Biochemist: The target is a DUF4440 domain-containing protein from Bacteroidota.

Target sequence: MTISEKIEQAITNFVKGGDNSDSVMLDNVLHKDFRVTNNGFMGTSGVTIIDKQKYLSNIKAGFFGGLPRIMKIESIDYIGNIAMVRLRLESSENYFVSYNSLVLDADNEWRIINNLAVVDTKK

Starting minibinder: LSEEEKRELLRELLRLRAEAIEAYERGEFDAKAQHPDATPSQVPMVYAMYLNKIRNIARKAGIKL

Predicted complex (target, then binder):
Amino acid sequence: MTISEKIEQAITNFVKGGDNSDSVMLDNVLHKDFRVTNNGFMGTSGVTIIDKQKYLSNIKAGFFGGLPRIMKIESIDYIGNIAMVRLRLESSENYFVSYNSLVLDADNEWRIINNLAVVDTKK
Amino acid sequence: LSEEEKRELLRELLRLRAEAIEAYERGEFDAKAQHPDATPSQVPMVYAMYLNKIRNIARKAGIKL
């Protein structure tokens, strides 16, 4: 697989992991220091930041994920061992726009380290 | 789950969802019941998370809300 294809696979696993509430798949694709950063998350004001353990806990509890999304990767940009992906997702209930940053981890796997996102509710 | 069990679960999930919606619209949604550390500015987020949990329970049971 090319570098770009490996990065796309990591993004696909992150999206599918969320859509399927698959905390094991998510744990494998997320860097140990992963953060979700939202500005205006689901109608809130301001910035919220959730670490990896909280994100996975919310997936397991059913607070996050479980709603299938159509994925569009708008760009993949990488230099050396870092990458940035611009992503649009659409579920039956939400539009998502995000920048996902990735790092090449010590075991030579691309892992998502940040999801900087806006989530807008339809209707 | 049997069809009867699915119907009873659907009724309960619809009740919980309606209750949460009504409470949220009145400014009375108890976000701290789900997340004890919730601040007032986090109420919309906790509400959305709670509604998503209801939907996920339905989905795992093969029920359409």
């Amino acid at each position: 697989m090319t570098i770009s294809e490996k990065i796309e696979q990591a993004i696909t696993n992150f999206v599918k992991g969320g859509d399927n509430s698959d905390s094991v798949m998510l744990d494998n694709v997320l860097h140990k220091d992963f953060r979700v950063t939202n500005n205006g998350f689901m109608g809130t004001s301001g910035v919220t930041i959730i670490d990896k353990q909280k994100y996975l806990s919310n997936i397991k509890a059913g607070f996050f994920g479980g709603l299938p999304r159509i994925m569009k990767i708008e760009s993949i940009d990488y230099i050396g061992n870092i990458a940035m992906v611009r992503l649009r997702l659409e579920s039956s209930e939400n539009y998502f726009v995000s920048y996902n940053s990735l790092v090449l981890d010590a075991d030579n796997e691309w892992r998502i380290i940040n999801n900087l996102a806006v989530v807008d509710t339809k209707k | 789950l049997s069809e009867e069990e699915k119907r009873e679960l659907l009724r309960e999930l619809l009740r919980l969802r309606a209750e949460a919606i009504e409470a949220y619209e009145r400014g009375e949604f108890d976000a701290k019941a789900q997340h004890p550390d919730a601040t007032p500015s986090q109420v919309p987020m906790v509400y959305a998370m709670y509604l998503n949990k209801i939907r996920n329970i339905a989905r795992k049971a093969g029920i359409k809300l």

Structural biologist: Every structure and every change in binding here is a computed prediction, with no measurement to confirm it.

Biochemist: In the first trial, how does R to N at binder position 55 change binding?

Structural biologist: It is predicted to erode binding. R55, on the binder's second helix, rests against target L67, and the variant has no reliable bound structure. The shorter, polar asparagine may be unable to cover that leucine. The starting design stays.

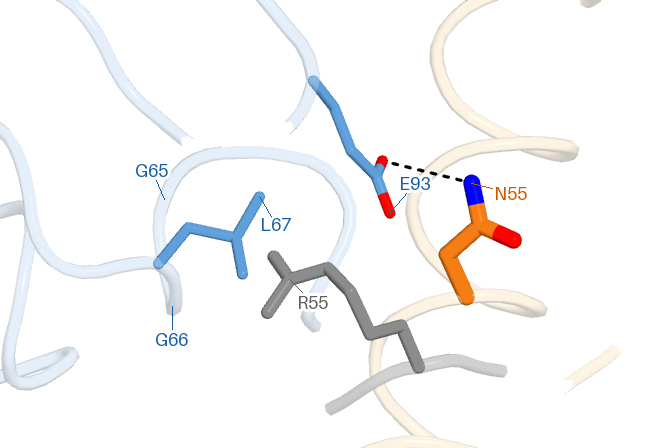
R to N at position 55 near target L67 and E93, with the old side chain gray, the new one orange and target residues blue. Throughout, dashed lines are the polar contacts of just the one model drawn; some don't hold up in repeat predictions, and the text doesn't count them.

Biochemist: Sum up the effect of A to Y at position 48.

Structural biologist: Enhanced binding is predicted, making this the best design so far. On the second helix, alanine reaches only target M42, while tyrosine also meets F41, probably covering more of that hydrophobic loop. Binder K53 also gains a hydrogen bond to the backbone of target A61.

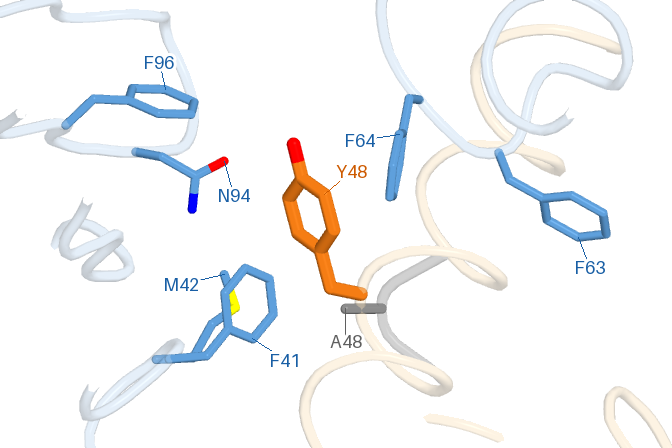
A to Y at position 48, with target F41, M42, F64 and F96.

Biochemist: Does M to R at position 45 impair binding?

Structural biologist: Yes, predicted binding is impaired, so methionine stays. From the second helix it contacts target F41 and I50. Arginine keeps F41 and hydrogen-bonds to target N38 but loses I50, suggesting that nonpolar contact is worth more here.

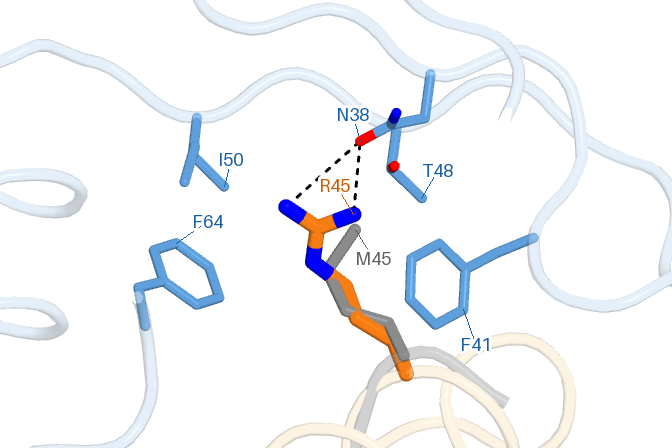
M to R at position 45, with target N38, F41 and I50.

Biochemist: What does N to H at position 56 do?

Structural biologist: It weakens modelled binding and is dropped. N56, on the binder's second helix, hydrogen-bonds to the backbone of target G62 and G65. Histidine merely leans on target A61 and G62, and binder N52 loses its own bonds to G62 and G65. The ring seems to disturb a shared polar network.

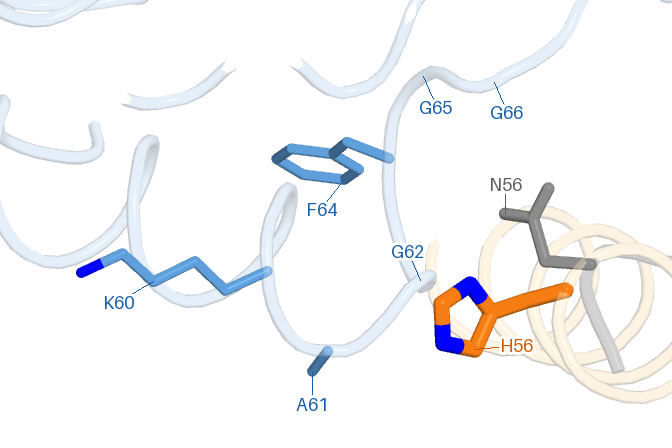
N to H at position 56, with target A61, G62 and G65.

Biochemist: And the consequence of N to L at position 56?

Structural biologist: Reduced binding is predicted, so asparagine remains. Leucine touches target G62 and G66, but its side chain cannot form hydrogen bonds. Roughly matching the amide's size is apparently not enough.

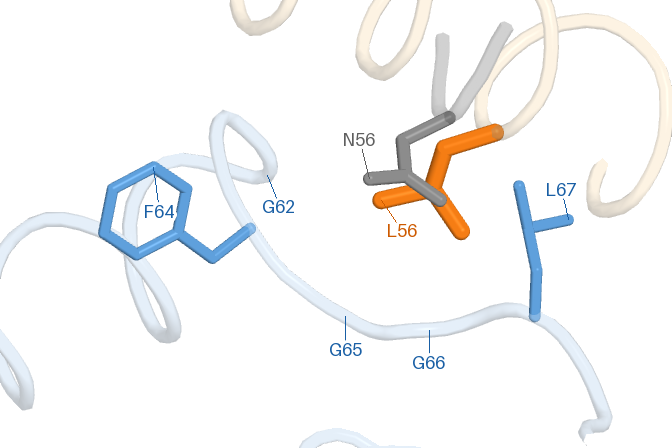
N to L at position 56, with target G62, G65 and G66.

Biochemist: Does M to D at position 49 hurt binding?

Structural biologist: Yes, predicted binding falls sharply, and methionine is kept. Binder M49, on the second helix, lies against target F63 and F64. Aspartate gives no dependable placement, plausibly because burying a charge against those rings is costly.

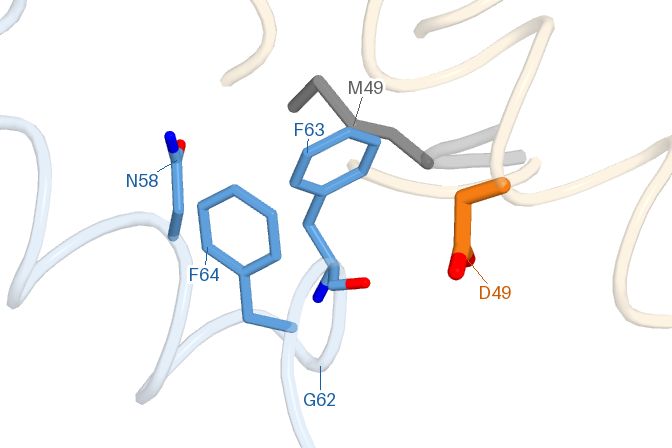
M to D at position 49, with target F63 and F64.

Biochemist: Briefly, how does Q to R at position 42 affect binding?

Structural biologist: It is expected to erode binding severely, so glutamine stays. Binder Q42, early in the second helix, only grazes target T48, and the variant's position on the target is uncertain. So slight a contact doesn't explain the loss.

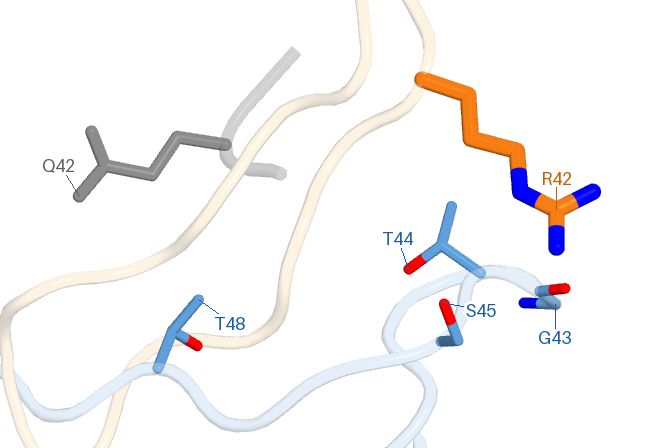
Q to R at position 42, overlaid on the earlier design's pose, with target T44 and T48.

Biochemist: Summarise Y to E at position 24.

Structural biologist: Greatly reduced binding is predicted, and the mutation is discarded. Y24, on the binder's first helix, just brushes target T44, and glutamate yields no trustworthy complex. The ring might support the binder's own fold, but the contacts leave the cause open.

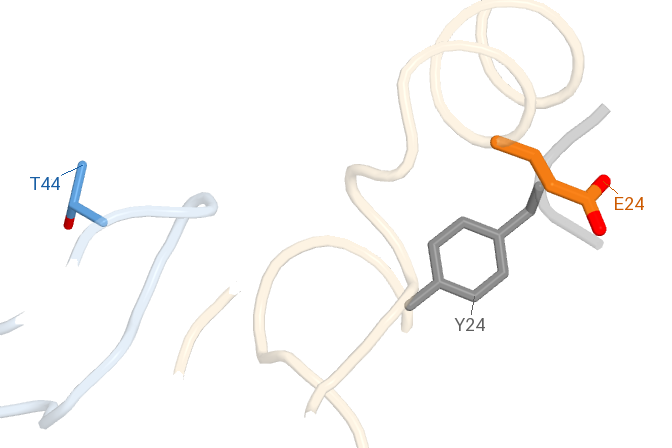
Y to E at position 24, with target T44.

Biochemist: Do Y to F at position 24 and H to F at position 35 together impair binding?

Structural biologist: No, they improve predicted binding, and both enter the best design so far. Binder F24 makes no lasting target contact. In the binder's loop, F35 meets target F63 as histidine did, perhaps as a better nonpolar partner, though neither mutation can be credited alone.

Binder R55 gains hydrogen bonds to the backbone of target G65 and G66, and binder R59 gains one to target S21 while losing its packing against G66. Binder Y48 lets go of target F41, and binder K53 loses its bond to target A61.

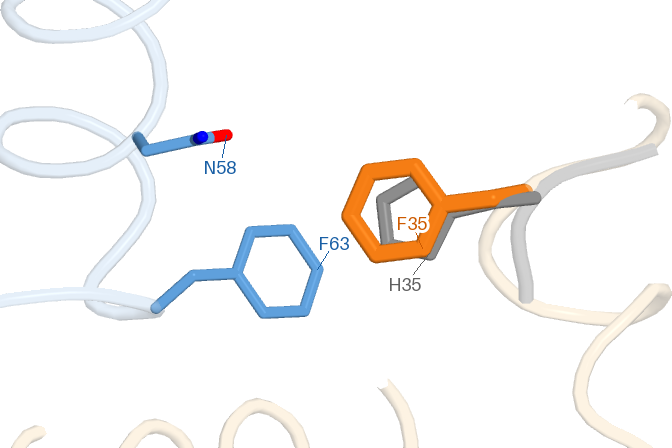
H to F at position 35, with target N58 and F63.

Biochemist: How does P to D at position 40 change things?

Structural biologist: It leaves predicted binding about as it is, and proline stays. Neither residue steadily engages the target from this spot early in the second helix. The hydrogen bonds just gained by binder R55 and R59 disappear, which suggests they contribute little.

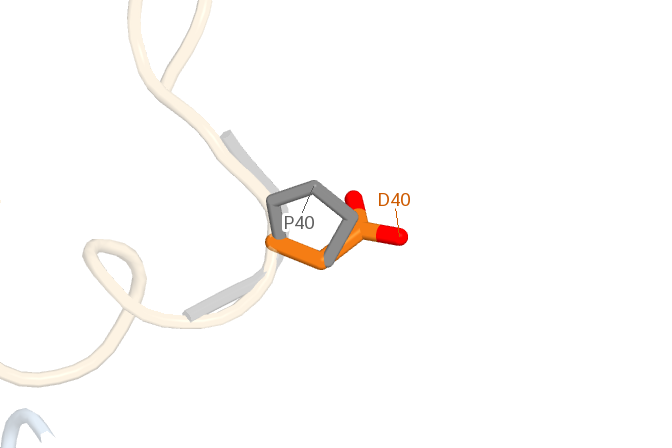
P to D at position 40, with no target residue near enough to draw.

Biochemist: What is the upshot of R to M at position 59?

Structural biologist: Essentially unaltered binding is predicted, so arginine is retained. Late in the second helix, it hydrogen-bonds to target S21 and the G66 backbone, whereas methionine only skims G66. Binder R55 loses its own G66 bond but gains a salt bridge to target E93, which may compensate.

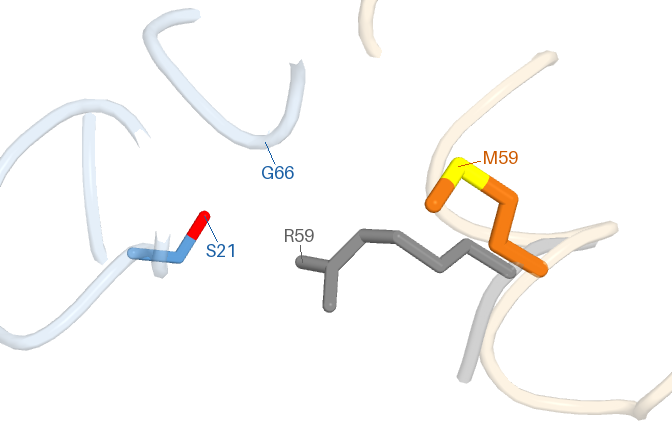
R to M at position 59, with target S21 and G66.

Biochemist: Does R to Y at position 55 impair binding?

Structural biologist: No, predicted binding improves greatly, giving a new best design so far. Tyrosine keeps the contact with target L67 while giving up arginine's bonds to the G65 and G66 backbone. The binder also shifts, bringing its P44 and Y48 against target F41 and its Y47 against target M42. The benefit may therefore come from better hydrophobic seating along the helix, well beyond the mutated residue.

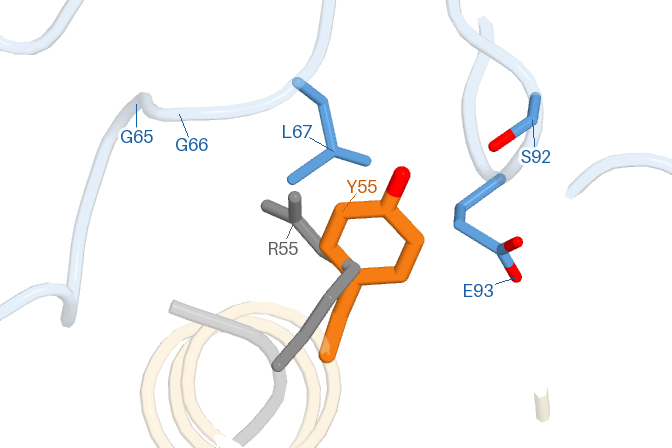
R to Y at position 55, with target G65, G66 and L67.

Biochemist: Explain what F to G at position 24 with N to M at position 52 does.

Structural biologist: The pair sharply erodes modelled binding and is dropped. Binder N52, on the second helix, hydrogen-bonds to the backbone of target G62, F63 and G65 and nestles against F63 and F64. Methionine touches target F63, G65 and L67 without those bonds, although binder Y55 gains one to the target's G66 backbone.

Glycine removes binder F24's faint contacts with target M42 and T44 and could loosen the first helix. Either mutation, or both, could be responsible.

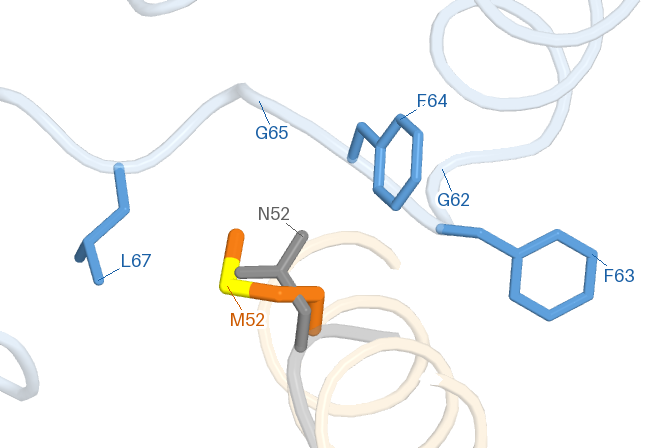
N to M at position 52, with target G62, F63, G65 and L67.

Biochemist: Sum up N to I at position 56.

Structural biologist: Reduced binding is predicted, and asparagine stays. Isoleucine replaces the bonds to target G62 and G65 with packing against G62, G66 and L67. Binder M45 gains contact with target F64, but binder N52 and K53 lose bonds to the backbone of target F63 and G62, respectively. As with histidine and leucine, packing seems a poor substitute for the amide.

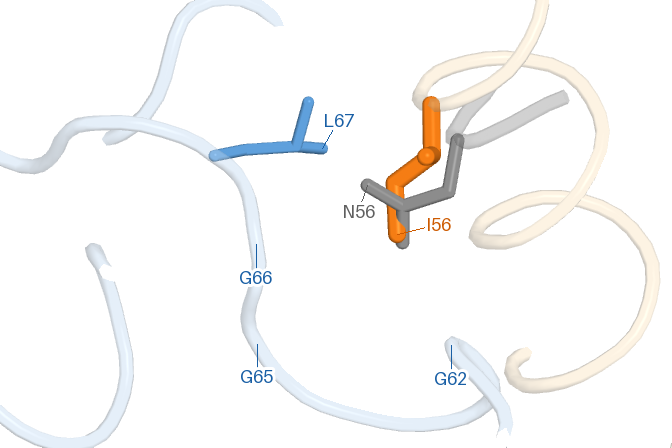
N to I at position 56, with target G62, G65, G66 and L67.

Biochemist: Does Y to A at position 48 with Y to R at position 55 weaken binding?

Structural biologist: Yes, greatly in the prediction, so both tyrosines stay. Binder Y48 now sits among target F41, M42, F64, N94, F96 and V119, of which alanine keeps only M42. Arginine holds target L67 and regains its backbone bonds, but binder P44, M45 and Y47 lose target F41, T48 and M42, respectively. The pair undoes mutations that each helped alone, so both probably contribute.

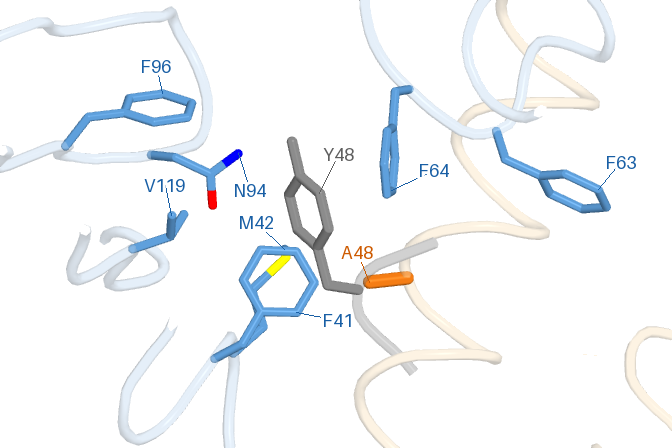
Y to A at position 48, with target F41, M42, F64, N94, F96 and V119.

Biochemist: How do P to F at position 44 and Y to I at position 48 change binding?

Structural biologist: They are predicted to erode it badly, and neither is kept. Binder P44 contacts target F41 and T44, one helical turn from binder Y48. The variant cannot be placed reliably. Phenylalanine might crowd the target loop, or isoleucine might lack tyrosine's reach, but their effects cannot be separated.

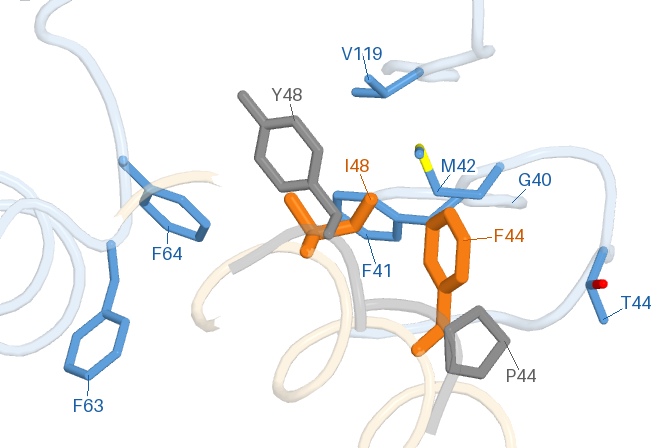
P to F at position 44 and Y to I at position 48, overlaid on the earlier design's pose, with target F41, M42 and T44.

Biochemist: What follows from Y to F at position 48 with M to I at position 49?

Structural biologist: Much reduced binding is predicted, with no convincing bound arrangement, so neither carries forward. Phenylalanine lacks tyrosine's hydroxyl, and branched isoleucine may fit target F63 and F64 less well than flexible methionine. Which matters more is unresolved.

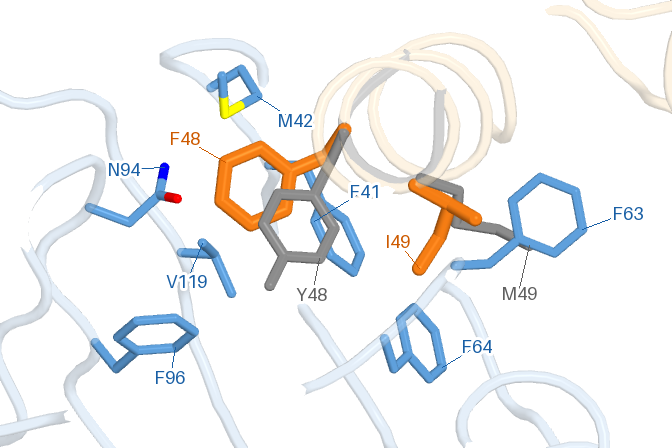
Y to F at position 48 and M to I at position 49, overlaid on the earlier design's pose, with target F63, F64 and N94.

Biochemist: Which design is best overall?

Structural biologist: The one carrying Y to F at position 24, H to F at position 35, A to Y at position 48 and R to Y at position 55. It is predicted to bind far better than the start, with a confidently modelled interface.

Final sequence: LSEEEKRELLRELLRLRAEAIEAFERGEFDAKAQFPDATPSQVPMVYYMYLNKIYNIARKAGIKL

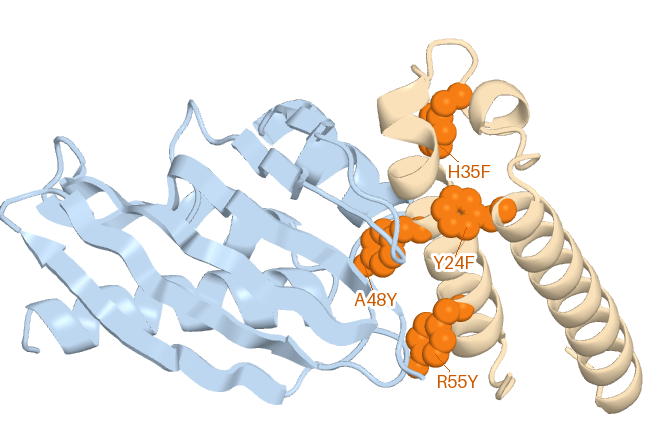
The final complex, with the target pale blue, the binder pale orange and side chains that differ from the start as orange spheres.

Biochemist: So what does this target want from a binder?

Structural biologist: The predictions favor a helix that covers hydrophobic side chains while hydrogen-bonding to a glycine-rich loop. Binder Y48 fills the patch around target F41, M42, F64 and F96, flanked by binder P44 and Y47. Flexible methionines suit positions 45 and 49, tyrosine at 55 covers target L67, and binder F35 rests on target F63. Asparagines at 52 and 56, helped by binder K53, hold the target backbone from G62 to G65.

The predictions disfavor arginine at 42 or 45, aspartate at 49, asparagine at 55 and trading the amide at 56 for packing. An aromatic residue looks safest at 24, and even conservative changes to 48 and 49 together look costly. Positions 40 and 59 appear more forgiving, though each is tested with only one substitution.